Scientist: How does a small helical binder grip a sheet where greasy side chains lie among acidic ones that are costly to strip of water? That is the problem posed by our target, a PepSY domain-containing protein.

The target is: MYDNYYNNQTPLYRQRLTMQQAQEIALQRVPGQVLHVDMDMEHGVLVYEFFILTNQNRIYEVEINAKTGKILKVEEEDLD

The starting minibinder is: SLVRRLLSLSDDDYIRELRRYIADYDRYYRGDPGKRREVLRTMKRLIAHLKKGGNFSVADRVAALYAAFQAANP

Structure prediction before any mutation:
């Protein structure tokens, strides 16, 4: 429940990922160049939102649960 | 859409229109969490598309407006 546990601050499932940790996850899923990143609250869940430019010149949005590191959304961003 | 329209403008017109868009939030929607989220997302989309198009100078200006908006609307 709390982000701290019994063992010298290693309970990973309670800790919020750093932006760099989340970025590594996002780039493994969608390789490319991170154009922008921010943190937002989505339906009560804290998420990192990455916009990544692929080598095919497409922009993808990747949302990652900031506490668990699970990928919540991978979607191509376009103007339409 | 606002993003598409802004991306069609010159750099100075772009920033002026974006400042107007932000000013409308301050004037009509201050404190509305849904509208705040929409304004922030619009700017994030702008930054991404500007960088994809190679317009890094304009993207940096938008990023500055983004940071200022966040600071003014915690």

Colleague: The structures and binding effects here are all computed, and none is experimentally tested. Each mutant is compared with the running best, initially the starting design.

Scientist: Binder R41 forms a salt bridge with target E61 but lies near the like-charged target K73. Would R41E be an upgrade?

Colleague: No, a large predicted downgrade. No reliable bound arrangement emerges, plausibly because glutamate repels target E61.

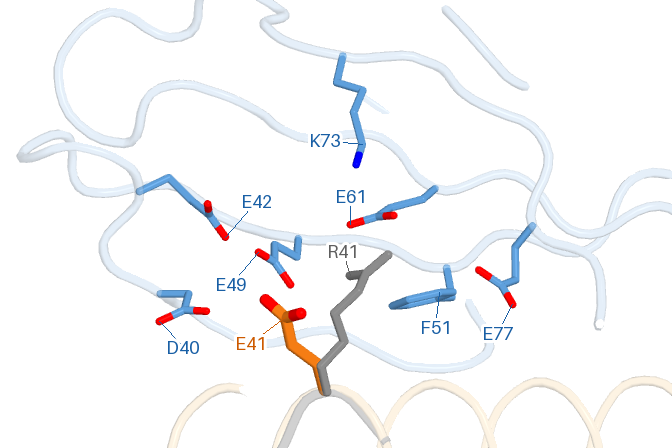
R41E overlaid on the earlier pose near target E61 and K73, with the old side chain gray, the new orange and target residues blue. The close-ups each come from a single predicted structure, whose polar contacts are dashed; the text follows the consensus of the predictions, so the two can differ.

Scientist: Binder R4 contacts target L79 and pairs with D80, while binder Q70 grazes target D38. Do R4H and Q70R together do anything?

Colleague: Not really, they are predicted to be neutral. H4 nearly loses both contacts, while R70 pairs with target D38 and hydrogen-bonds to the M39 backbone. Gain and loss may cancel.

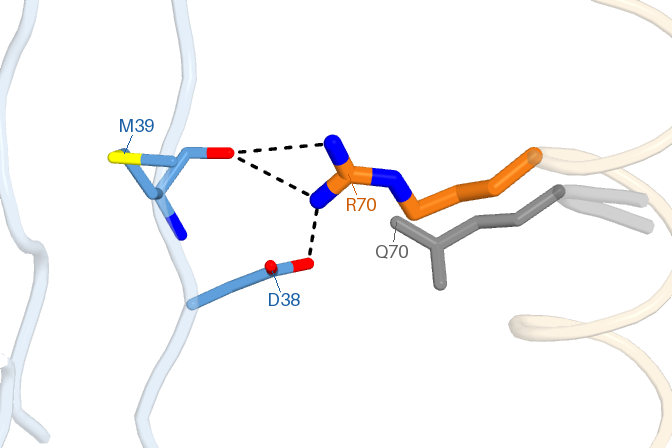
Q70R beside target D38 and M39.

Scientist: Binder R45 pairs with target E77 and hydrogen-bonds to the D78 backbone. Does R45K raise, lower or preserve binding?

Colleague: It preserves predicted binding. Lysine loses both bonds but rests against target F51 and E77, and a new salt bridge from binder R41 to target E63 may compensate.

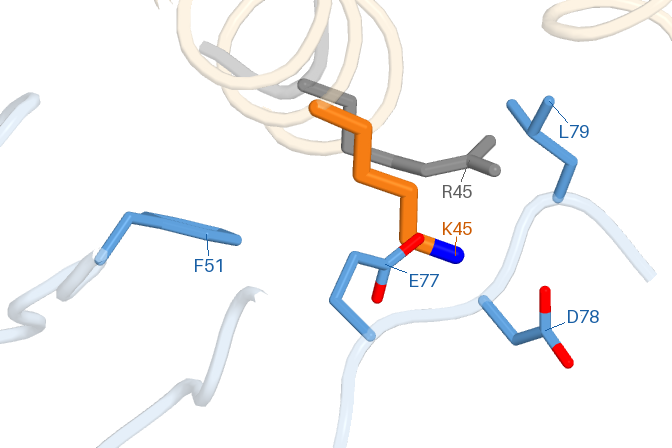
R45K near target F51, E77 and D78.

Scientist: Back to binder R41, by target E61 and K73. Could R41H boost affinity?

Colleague: Yes, a boost is predicted, making this the running best. Histidine lies against target E61 and hydrogen-bonds to it, perhaps with less repulsion from K73. Binder R36 and R37 also reach target D40 and E42, respectively, though binder L7 leaves target L79.

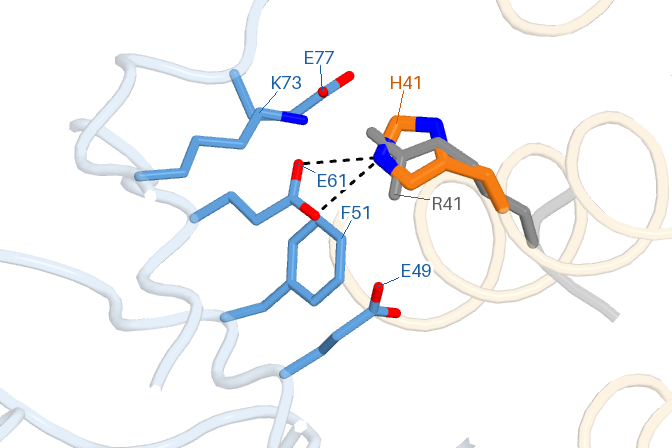
R41H near target E61 and K73.

Scientist: Binder R4 meets target L79 and D80, and binder K52 touches target L53, N57 and I59. Would R4M with K52Y be an upgrade?

Colleague: No, a steep modelled downgrade. Both keep hydrophobic contacts, but the salt bridge to target D80 and a hydrogen bond to the N57 backbone disappear, as does binder H49's bond to target E77. Neither change can be blamed alone.

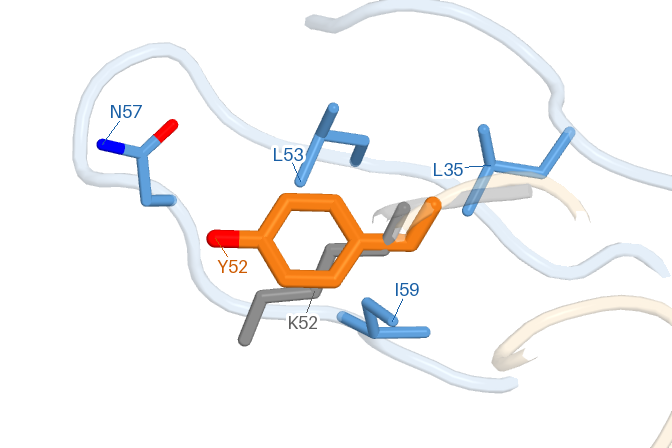
K52Y among target L53, N57 and I59.

Scientist: Binder H49 touches target I59, D78 and L79 and hydrogen-bonds to E77. Binder Q70 now bonds to target D38. Do H49I and Q70H together affect binding?

Colleague: Yes, they greatly weaken predicted binding, leaving no dependable pose. Losing histidine's hydrogen bond could matter, but the two changes cannot be separated.

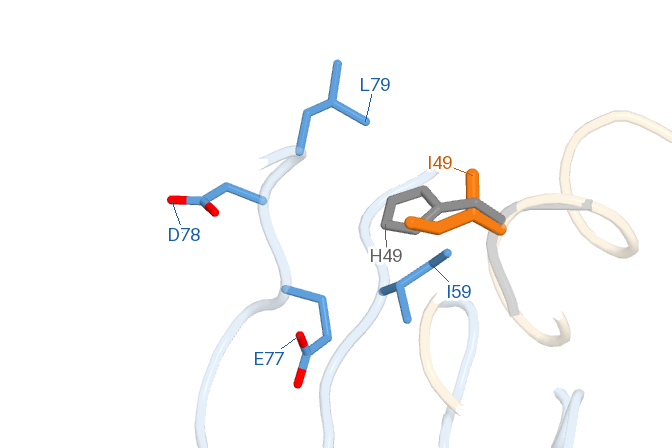
H49I near target I59, E77 and L79.

Scientist: Binder Y14 has no lasting target contact, while binder K44 touches target H36 and F51 and pairs with E49. Does Y14L with K44R raise, lower or preserve binding?

Colleague: It raises computed binding, and both changes carry forward. R44 keeps those partners and adds a salt bridge to target D40, while L14 still makes no lasting contact. Arginine's broad charged tip may suit these clustered acids, though its effect is not isolated.

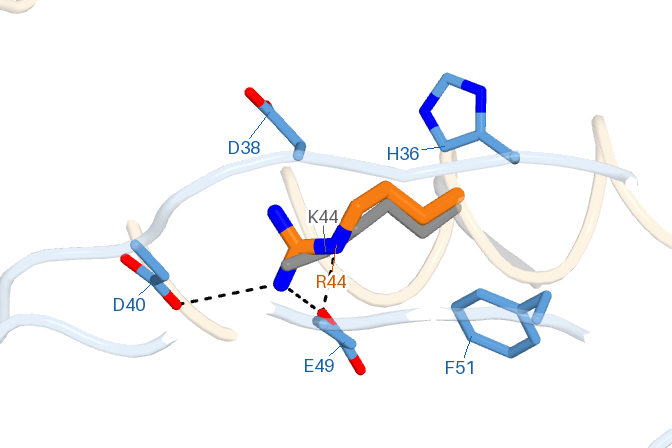
K44R among target H36, D40, E49 and F51.

Scientist: Binder K52 still lies against target L53, N57 and I59. Could K52V boost affinity?

Colleague: Yes, it is expected to, and it joins the running best. Valine gives up target N57 but nestles among L35, L53 and I59. A compact, branched hydrocarbon probably suits that greasy patch better than a flexible, charged chain.

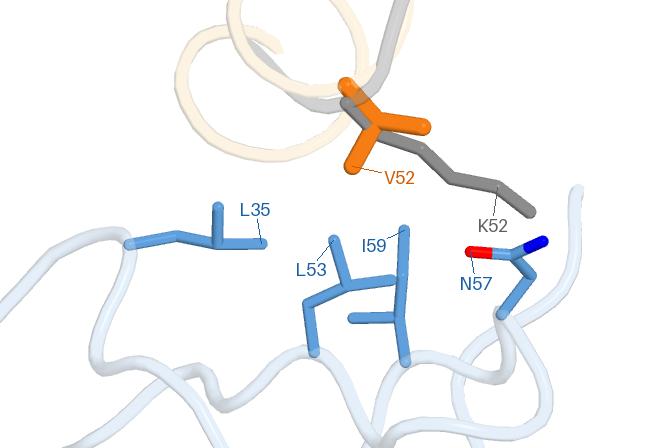
K52V among target L35, L53 and I59.

Scientist: Suppose H49Q replaces the binder histidine that touches target I59, E77 and L79. Is that an upgrade?

Colleague: No, a major predicted downgrade. Glutamine retains only target L79. Polarity alone seems insufficient, and the ring may be what allows packing and hydrogen bonding at once.

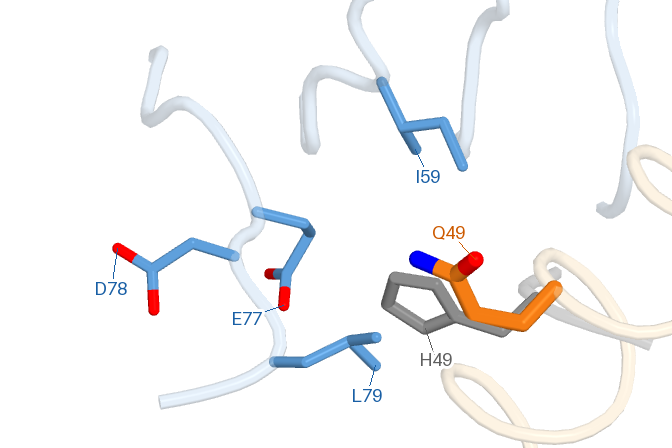
H49Q near target I59, E77 and L79.

Scientist: Binder H41 hydrogen-bonds to target E61. Does the reversal H41R do anything?

Colleague: Not really, modelled binding is similar, so H41 stays. Arginine pairs with target E61 and now E77 too, perhaps offsetting repulsion from K73. Histidine's earlier advantage apparently depends on the surrounding sequence.

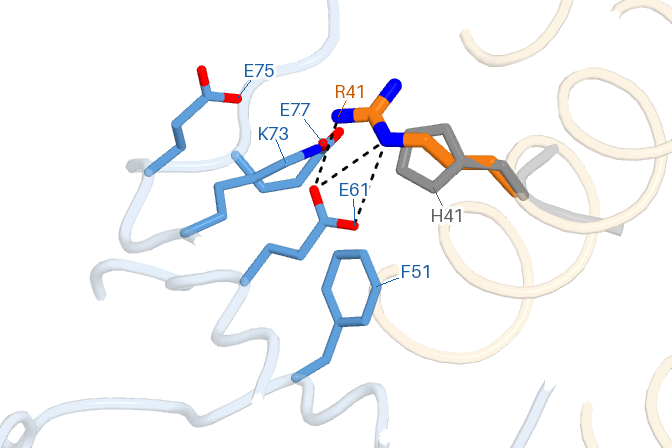
H41R near target E61, K73 and E77.

Scientist: Binder V3, in the first helix, leans on target L79. Does V3L raise, lower or preserve binding?

Colleague: It preserves it in the prediction, and V3 stays. Leucine touches the same residue, so the extra carbon seems to add little.

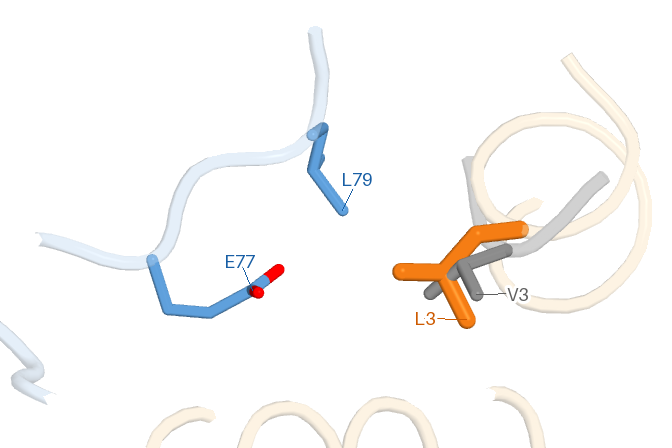
V3L near target E77 and L79.

Scientist: Binder R44 contacts target H36 and F51 and pairs with E49. Could R44Y boost affinity?

Colleague: No, predicted affinity falls sharply. Tyrosine packs broadly and hydrogen-bonds to the target backbone at H36, D38 and E49, but forms no salt bridge. Those contacts probably cannot replace a positive charge here.

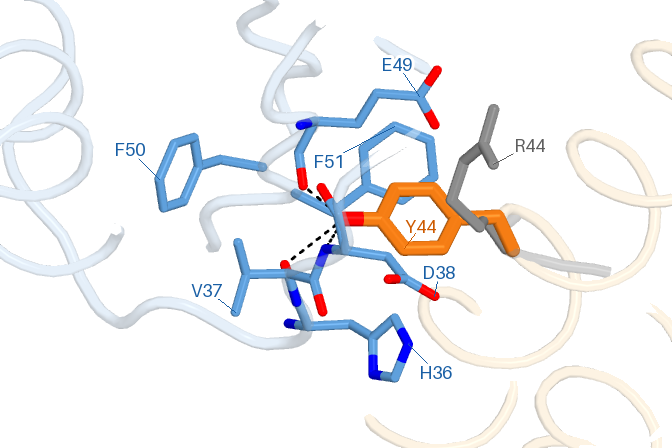
R44Y among target H36, D38, E49 and F51.

Scientist: Binder V52 sits against target L35, L53 and I59. Would V52A be an upgrade?

Colleague: No, a computed downgrade. Alanine reaches only target I59, presumably leaving the hydrophobic patch underfilled.

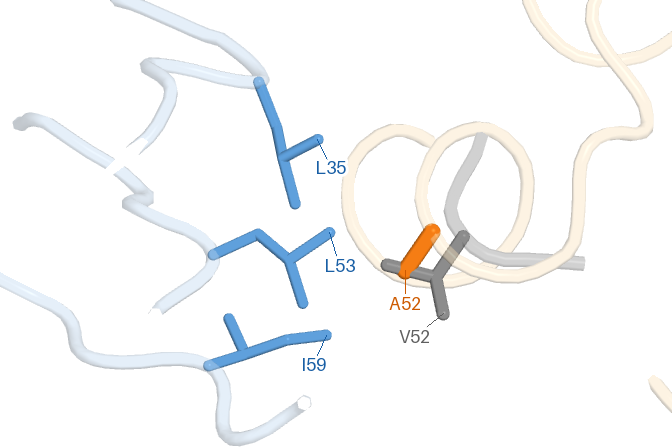
V52A among target L35, L53 and I59.

Scientist: Binder L40, in the third helix, just brushes target D40. Does L40H make any difference?

Colleague: Yes, it weakens predicted binding. Histidine gains packing and a hydrogen bond with target D40, while binder Q70 loses its bond to the target M39 backbone. These contacts don't clearly explain the decline.

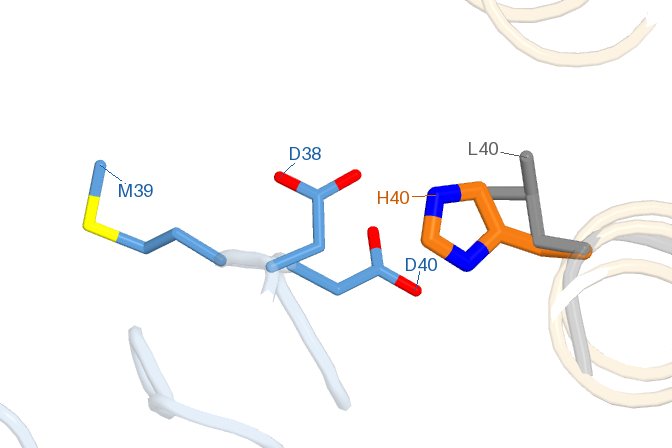
L40H near target D38, M39 and D40.

Scientist: Binder R45 lies on target F51, pairs with E77 and bonds to the D78 backbone. Does R45G raise, lower or preserve binding?

Colleague: It lowers modelled binding greatly. Glycine scarcely reaches the target, and binder H49 also loses its bond to target E77. Glycine's flexibility may loosen the helix as well.

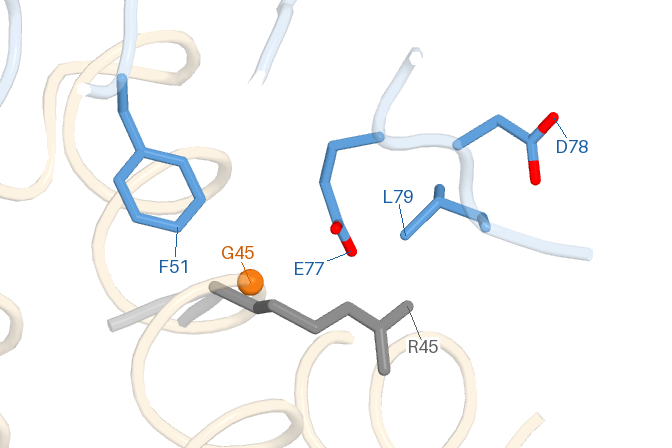
R45G near target F51, E77 and D78.

Scientist: Binder R4 currently rests on target L79. Could R4D boost affinity?

Colleague: No, it is expected to reduce it. Aspartate still touches target L79 but brings a negative charge close to D80, which likely repels it.

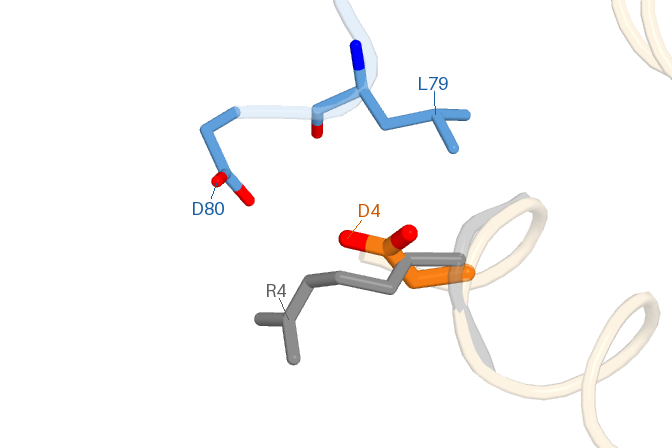
R4D beside target L79 and D80.

Scientist: Take binder R44 again, against target H36, E49 and F51. Would R44V be an upgrade?

Colleague: No, a large predicted downgrade. Valine keeps target H36 and F51 but loses E49, and binder K51 and V52 slip off target L35. Although binder R37 picks up salt bridges to target D40 and E49, the charge seems needed at position 44 itself.

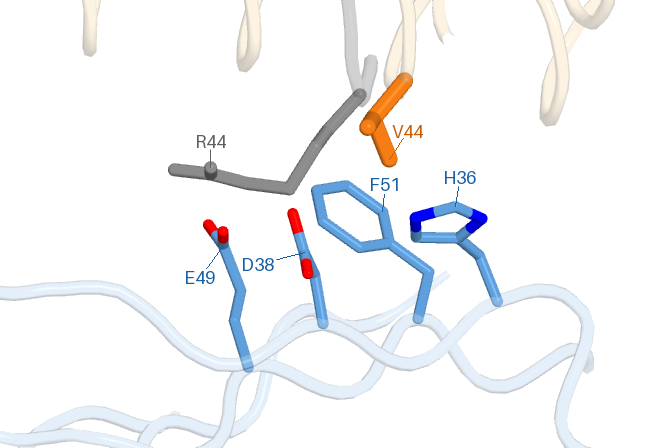
R44V among target H36, E49 and F51.

Scientist: Binder Y66, in the fourth helix, touches and hydrogen-bonds to target D38. Does Y66G do anything to binding?

Colleague: Yes, it strengthens predicted binding and is kept. Glycine makes no lasting contact, but binder R44 now lies against target D38 and forms a salt bridge with it. Removing the ring may free that acid for a better partner.

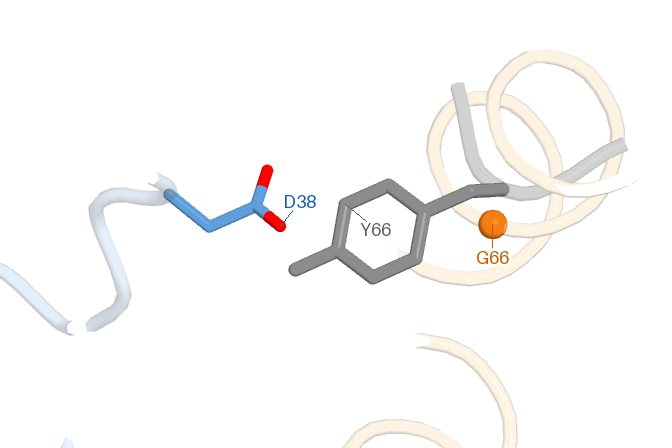
Y66G near target D38.

Scientist: Which design comes out best overall?

Colleague: The one carrying Y14L, R41H, K44R, K52V and Y66G, which is predicted to bind far better than the start, with a confidently modelled interface.

Its sequence is: SLVRRLLSLSDDDLIRELRRYIADYDRYYRGDPGKRREVLHTMRRLIAHLKVGGNFSVADRVAALGAAFQAANP

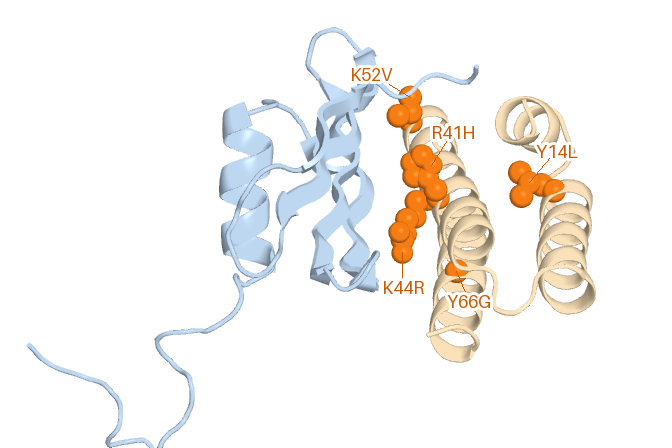
The final complex, with the target pale blue, the binder pale orange and side chains that differ from the start as orange spheres.

Scientist: So what does this target want from a binder?

Colleague: The predictions favor an interface carried by the binder's third helix. They favor long, positive side chains at 44, facing target D38, D40 and E49, and at 45, beside target F51 and E77. Histidine suits 49, combining packing with a bond to target E77, and histidine or arginine suits 41, opposite target E61. Valine at 52 covers the target's L35, L53 and I59 patch. Outside that helix, binder positions 3, 4 and 7 gather around target L79, and glycine at 66 appears to leave room for binder R44.

They disfavor acids at binder positions 4 and 41, uncharged replacements at 44, glycine at 45, glutamine at 49, histidine at 40 and shrinking 52 to alanine. Matching charge and shape appears to matter more than adding contacts.